Helix by helix on a turtle CD94: a residue-level look at a designed minibinder

CD94 is a receptor on natural killer cells, and the version targeted here comes from Cryptodira, the group that holds most living turtles. The binder is a 64-residue helical miniprotein. It was altered in rounds, each starting from the best design so far. Every structure and every verdict below was computed; nothing was measured in a lab, so whether any of these designs truly binds is unknown.

Target sequence: CPENWFPHGEKCYHFSTETRSWLESQKACCSSGSRLLLIENKEELVEQDFISPLAHSHWIGLSRDRTDKPWMWGNGTAFSTDHSLTGLQKGYMDGDCAFIIGGDLTSGPCNDAKRYICEQLVL
Starting binder sequence: SITEAEIRQMSKRSRRIIYIKILFYDQYERQLEEMGEEDEDAKEQAAFYKEQIEKAYEKWKASQ

Co-folded model of the target and the binder:
């Protein structure tokens, strides 16, 4: 893994020390040859015992274009196909970008400055 | 407060996670010293990792 990145499983993870908007966070990850964190299921978030204990108010790679649009991961996978994730509710959530706090997935305004998590595959 | 000897008795996974939390805590404490105590985000992060270190210790201690 790159310097200051943490290996876990088949991926390397970076927890930013600075805050950025969701879009600037995505750009920062891409600049490093990575992407904002993708979570395939709740078990990966909780049972892997790595992201959940370390993430506190961090942007991840889940967003929607508008409130009436489906939540989409950065790889094009729709969130609605994975009902195991908690904290997202139709039409009740403020903002169109997702972050992790306390092992829960929730959302906030995309222009809020938050820390973020990048991931990349080890090839 | 948790000691290095106590950390060494934890599982390999638990040791790794608690060392990373300590690293993050130290990073934010250093930020506060360099940038001043006006960095509310760094204050929140330092407090969070300190609390998580304490919780991990109490959970480990209870399992002994």
């Amino acid at each position: 893994c790159p310097e200051n990145w943490f290996p876990h499983g088949e991926k390397c993870y970076h927890f930013s020390t600075e805050t950025r908007s969701w879009l600037e966070s995505q750009k920062a990850c891409c600049s490093s040859g990575s992407r904002l964190l993708l979570i395939e299921n709740k078990e990966e978030l909780v049972e892997q015992d790595f992201i959940s204990p370390l993430a506190h108010s961090h942007w991840i790679g889940l967003s929607r274009d508008r409130t009436d649009k489906p939540w989409m991961w950065g790889n094009g996978t729709a969130f609605s196909t994975d009902h195991s994730l908690t904290g997202l509710q139709k039409g009740y959530m403020d903002g169109d970008c997702a972050f992790i706090i306390g092992g829960d997935l929730t959302s906030g305004p995309c222009n809020d400055a938050k820390r973020y998590i990048c991931e990349q595959l080890v090839l | 407060s948790i000691t290095e000897a106590e950390i060494r008795q934890m599982s390999k996974r638990s040791r790794r996670i608690i060392y990373i939390k300590i690293l993050f805590y130290d990073q934010y404490e250093r930020q506060l010293e360099e940038m001043g105590e006006e960095d509310e985000d760094a204050k929140e992060q330092a407090a969070f990792y300190k609390e998580q270190i304490e919780k991990a210790y109490e959970k480990w201690k209870a399992s002994q």

The site on the target mixes greasy and polar ground. F6 and F15 lie on strands, alongside P7, H8 and H58. F50, P53 and L54 form a hydrophobic patch on helices, with D49 close by. Loops supply N4, S16, T17, A55, H56 and the positively charged R115. The starting binder meets this surface with its second and third helices. In the model, I17, I20, L23 and F24 on helix 2 cover the greasy parts, while Y28 and D41 engage R115. On helix 3, F48 sits against H56 and Y49 against L54.

Round 1 combined three changes: I to A at position 20, F to L at position 24, and Q to E at position 45. Together they were predicted to leave the complex with the target about as stable as before, so the starting design was kept. A20 still touched the target's F6 and L54, but L24 kept only F6 and lost F15. E45 gained a salt bridge with the target's R115, as a negative charge facing a positive one might. I17 lost its contact with L54. Gains and losses may have roughly cancelled, though the round cannot separate them.

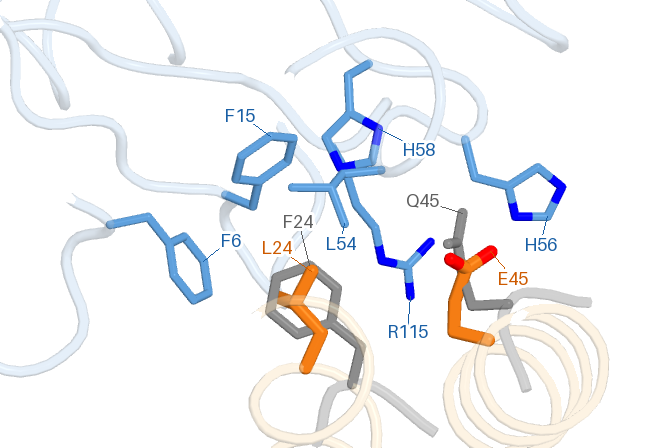
Close-up of Q45E and F24L, with the old side chains in gray, the new ones in orange and the target's residues, including F6, F15, H56 and R115, in blue. Here and below, any dashes link polar atoms that lie close in one sampled model; the text goes by what most predictions agree on, which may be fewer bonds.

Round 2 made one change to the starting design, R to L at position 13 on helix 2. The binder was predicted to show a loss in affinity relative to the best design so far, and the change was dropped. R13 had only grazed the target's H8 and D49. With L13, the model gave no reliable placement on the target, so there are no new contacts to read. One possible reason is the loss of a positive charge near the acidic D49.

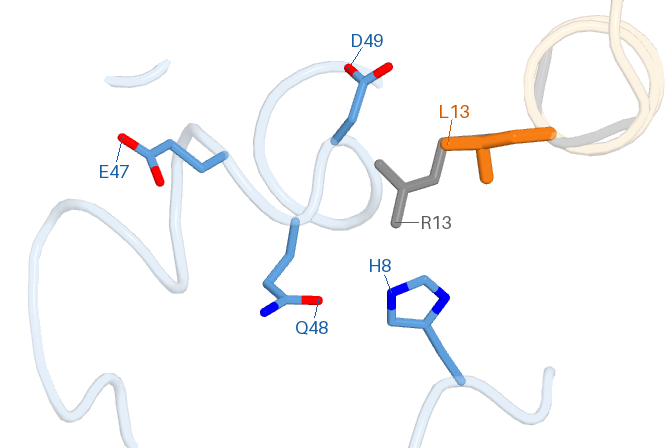
Close-up of R13L laid onto the earlier design's pose, with the target's H8, E47, Q48 and D49.

Round 3 again put L in place of R at position 13, now alongside K to A at position 21 and Q to E at position 45. This trio was predicted to make the binder bind the target better, and it became the best design so far. L13 now rested on the target's F50, a natural partner for a greasy side chain. A21 kept only a light touch on L54, where K21 had also reached P53. E45 formed a salt bridge with R115 and a hydrogen bond to H56. F48 picked up L54 and A55, while I17 let go of L54. No single change can claim the gain, but L13 was evidently tolerable in this company.

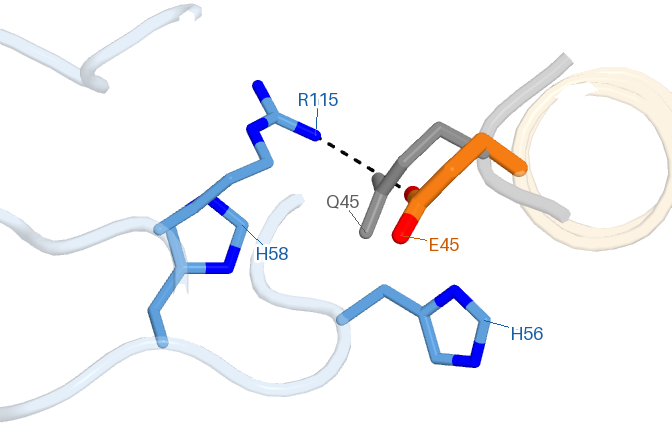
Close-up of Q45E, with the target's H56, H58 and R115.

Round 4 changed Y to F at position 28, on helix 2. Binding to the target was predicted to be much worse, and Y28 stayed. The tyrosine had packed against the target's R115 and hydrogen-bonded to it. Phenylalanine keeps the ring but lacks the hydroxyl, so it cannot make that bond, which is the likely reason for the drop. The model no longer offered a trustworthy pose.

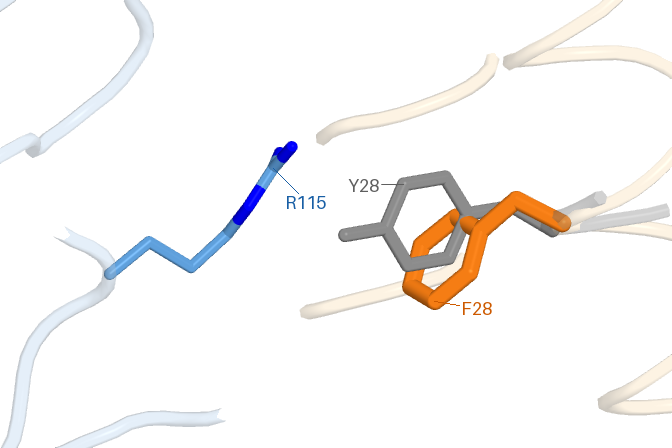
Close-up of Y28F laid onto the earlier design's pose, with the target's R115.

Round 5 changed F to S at position 48, on helix 3. Against the best design so far, this variant was predicted to lose heavily on affinity, and it was set aside. F48 had covered the target's L54, A55 and H56. Serine is small and polar, so it probably leaves that surface poorly filled. Here too the predicted complex was too uncertain to yield contacts.

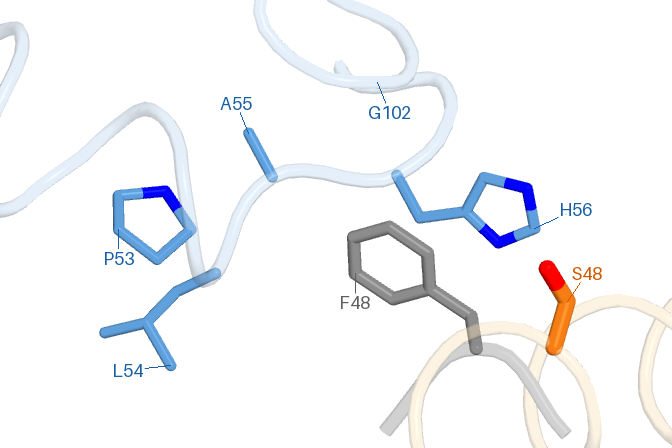
Close-up of F48S laid onto the earlier design's pose, with the target's P53, L54, A55, H56 and G102.

Round 6 changed I to M at position 17, on helix 2. Relative to the best design so far, it was predicted to bind far worse, and I17 was retained. The isoleucine had nestled against the target's F50 and P53. Methionine is also hydrophobic and of similar size, so greasiness alone does not explain the result; its longer, unbranched shape may suit this spot less well. The variant's pose was not dependable.

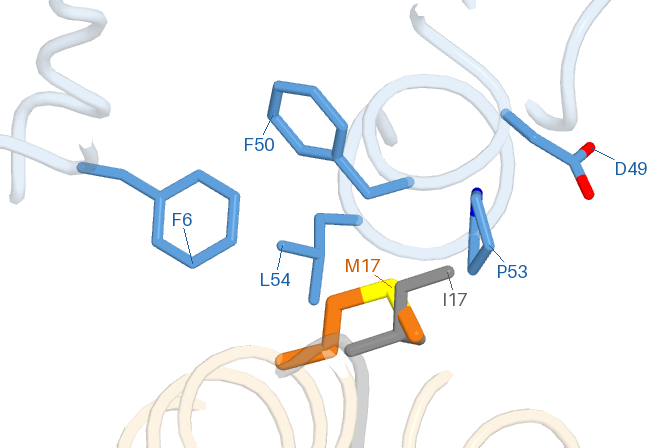
Close-up of I17M, with the target's F6, D49, F50, P53 and L54.

Round 7 returned to position 20 on helix 2, changing I to A by itself. The modelling expected this to stabilize the complex with the target, and A20 was carried forward. The isoleucine had touched F6, F50 and L54 on the target; alanine kept F6 and L54 but gave up F50. The contact list alone would not have predicted a gain. Perhaps the smaller side chain eases crowding.

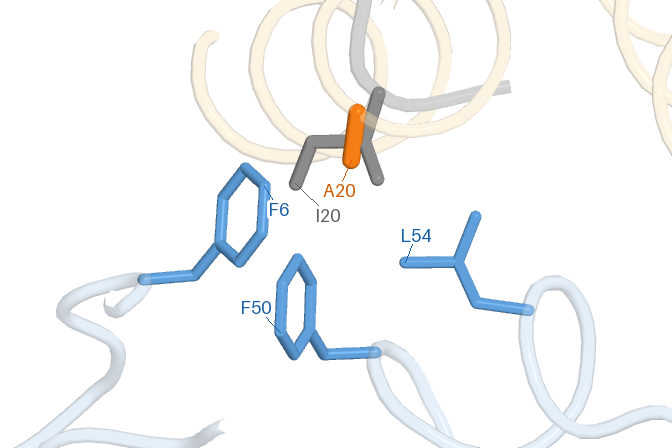
Close-up of I20A, with the target's F6, F50 and L54.

Round 8 changed F to L at position 24, also on helix 2 and also on its own. The binder was predicted to show a gain in affinity over the best design so far, so L24 was kept. Like the phenylalanine before it, L24 packed against the target's F6 and F15, and nearby Q27 came into contact with T17. Leucine seems to be greasy enough for this pair of aromatic rings without needing a ring of its own.

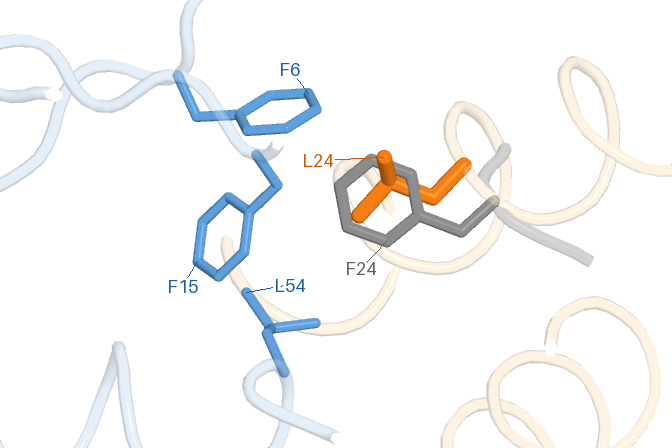
Close-up of F24L, with the target's F6, F15 and L54.

Round 9 moved away from the interface, changing I to P at position 2, in a loop near the start of the chain. The prediction was that this makes the binder bind the target better, and P2 joined the best design so far. Neither residue had a steady contact with the target, so the contacts do not explain the gain. Proline is rigid and might steady the loop, but that is a guess.

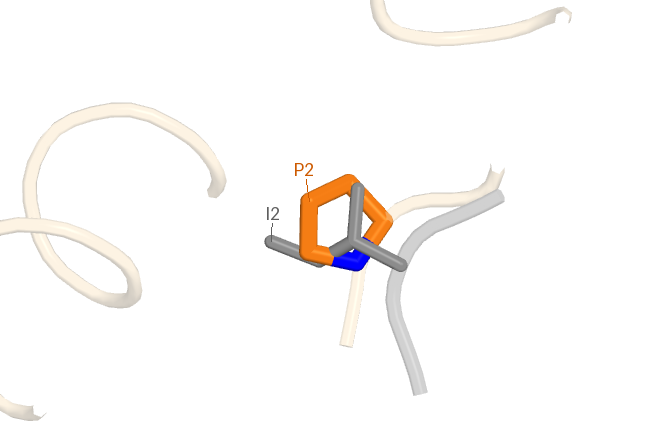
Close-up of I2P, with no target residue near enough to be drawn.

Round 10 changed L to D at position 24, the helix 2 site altered two rounds earlier. Binding to the target was predicted to be far worse, and L24 stayed. The leucine had been lying against F6 and F15. Aspartate would bring a negative charge to that greasy surface, which probably costs more than it returns. No firm pose emerged.

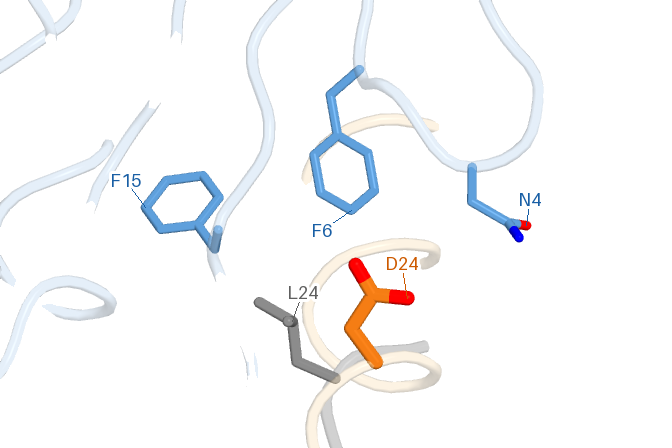
Close-up of L24D, with the target's N4, F6 and F15.

Round 11 made three changes on helix 2: R to N at position 16, L to M at position 24, and Y to V at position 28. Against the best design so far, the variant was predicted to lose on affinity, and none of the three was kept. N16 hydrogen-bonded to the backbone of the target's P7 but gave up R16's packing on H8 and F50. M24 held F15 and reached R115, yet lost F6. V28 only brushed R115, where Y28 had packed and hydrogen-bonded. Q31 gained hydrogen bonds to R115 and the backbone of T17, and F48 gained P53, but E45 lost its bond to H56. Valine's lack of a hydroxyl may have contributed, though the blame cannot be divided.

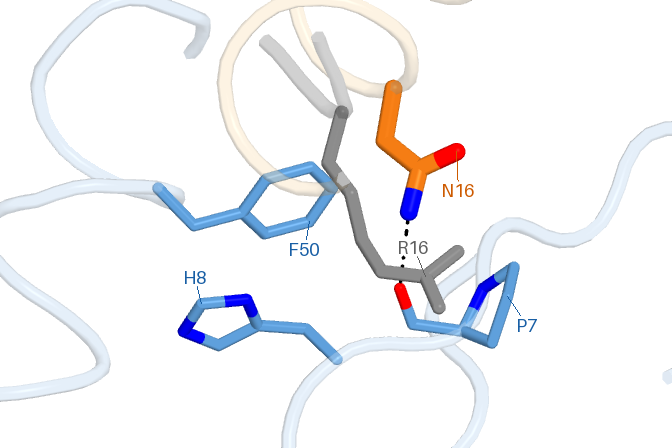
Close-up of R16N, with the target's P7, H8 and F50.

Round 12 paired I to V at position 18 with L to S at position 23, both on helix 2. Relative to the best design so far, the pair was predicted to bind better, and both changes were carried forward. Position 18 had no steady contact before or after. S23 still touched the target's F6, as L23 had. Q31 gained a hydrogen bond to T17, while Y28 lost one to the backbone of S16. These shifts do not clearly account for the gain, and the two changes were not tested apart.

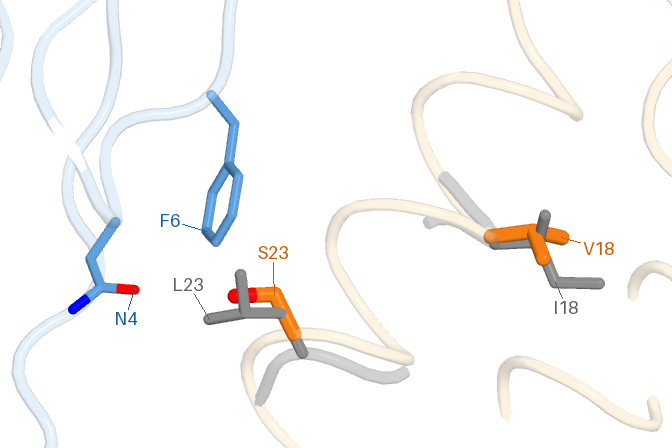
Close-up of L23S and I18V, with the target's N4 and F6.

Round 13 changed S to L at position 14 and Q to L at position 31, both on helix 2. The pair was predicted to destabilize the complex with the target severely, and neither was kept. S14 had no steady contact to lose, but Q31 had been hydrogen-bonding to T17, which leucine's side chain cannot do. That may be part of the reason, although S14L could share it. The model could not place the variant with confidence.

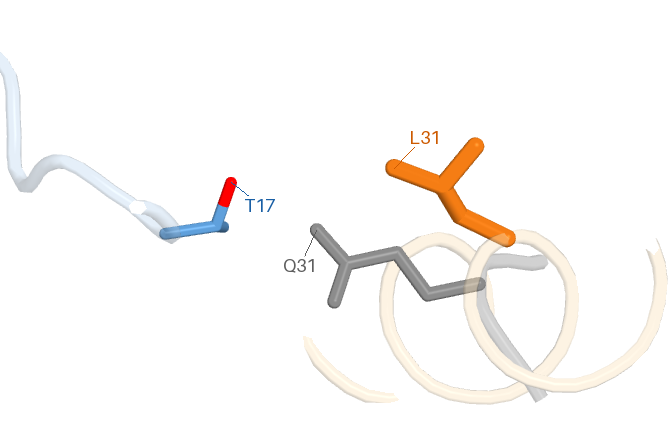
Close-up of Q31L laid onto the earlier design's pose, with the target's T17.

Round 14 combined S to L at position 14, Y to F at position 28, and Q to L at position 31. The binder was predicted to show a large loss in affinity relative to the best design so far, which stood unchanged. Besides Q31's bond to T17, this set removed the hydroxyl with which Y28 bonded to R115. Losing polar partners on both residues is a plausible cause, but the three effects cannot be separated, and again no solid pose was found.

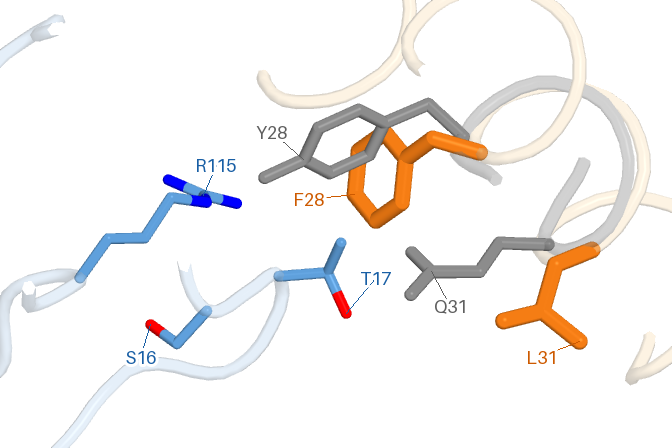
Close-up of Y28F and Q31L laid onto the earlier design's pose, with the target's S16, T17 and R115.

Round 15 changed I to W at position 17, on helix 2. The prediction was that this makes the binder bind the target much worse, so I17 remained. On contacts alone it looked promising: W17 kept F50 and P53 and added L54, and Q52 gained a hydrogen bond to the backbone of P53. Tryptophan is far bulkier than isoleucine, and the strain of fitting it may outweigh those additions.

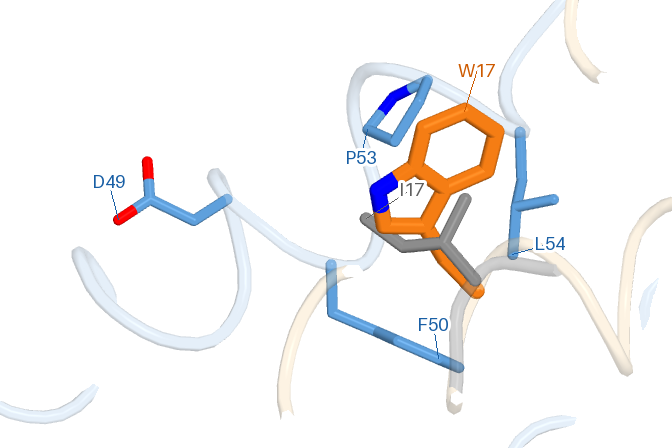
Close-up of I17W, with the target's D49, F50, P53 and L54.

Round 16 changed W to L at position 60, on helix 3. Binding to the target was predicted to be worse, and W60 was kept. Neither residue had a steady contact with the target, so the interface offers no explanation. The tryptophan may instead help hold the binder's own helices together.

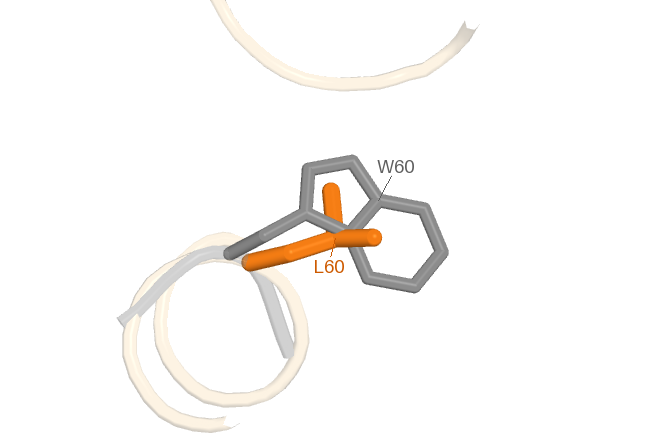
Close-up of W60L, with no target residue near enough to be drawn.

The best design overall is therefore the one from round 12, predicted to bind far better than the starting design. It carries I2P, R13L, I18V, I20A, K21A, L23S, F24L and Q45E.

Best binder sequence: SPTEAEIRQMSKLSRRIVYAAISLYDQYERQLEEMGEEDEDAKEEAAFYKEQIEKAYEKWKASQ

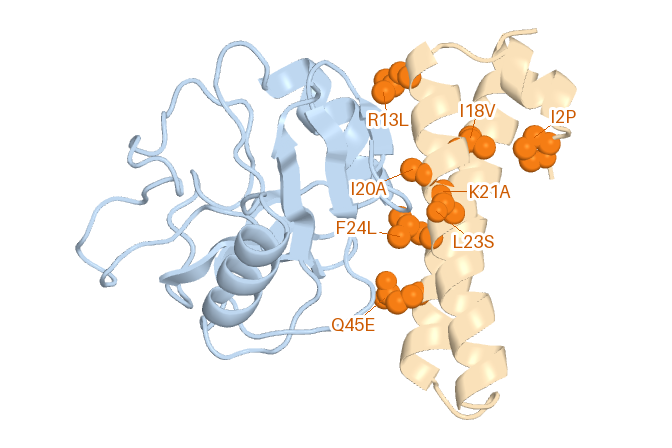
The whole complex, with the target in pale blue, the binder in pale orange and the side chains that differ from the start as orange spheres.

What does this target want from a binder? The predictions favor a fitted greasy face on helix 2. Position 17 should stay isoleucine, since both methionine and tryptophan were predicted to do much worse against F50 and P53. Position 20 favors a small alanine beside F6 and L54. Position 24 favors leucine against F6 and F15, and a charge there should be avoided. Leucine at position 13 can rest on D49 and F50, but it was favored only alongside K21A and Q45E, not alone.

Around R115, the predictions favor a tyrosine at position 28, with both its ring and its hydroxyl, and acids at positions 41 and 45. D41 was never varied, and E45 was tested only in combinations. On helix 3, position 48 needs a large hydrophobic side chain over L54, A55 and H56, not a small polar one. A polar residue at position 31, facing T17, looks worth keeping, though it was never tested alone. Finally, positions 2 and 60 are a reminder that residues far from the target can still shift the prediction, and that a longer list of contacts does not guarantee a better one.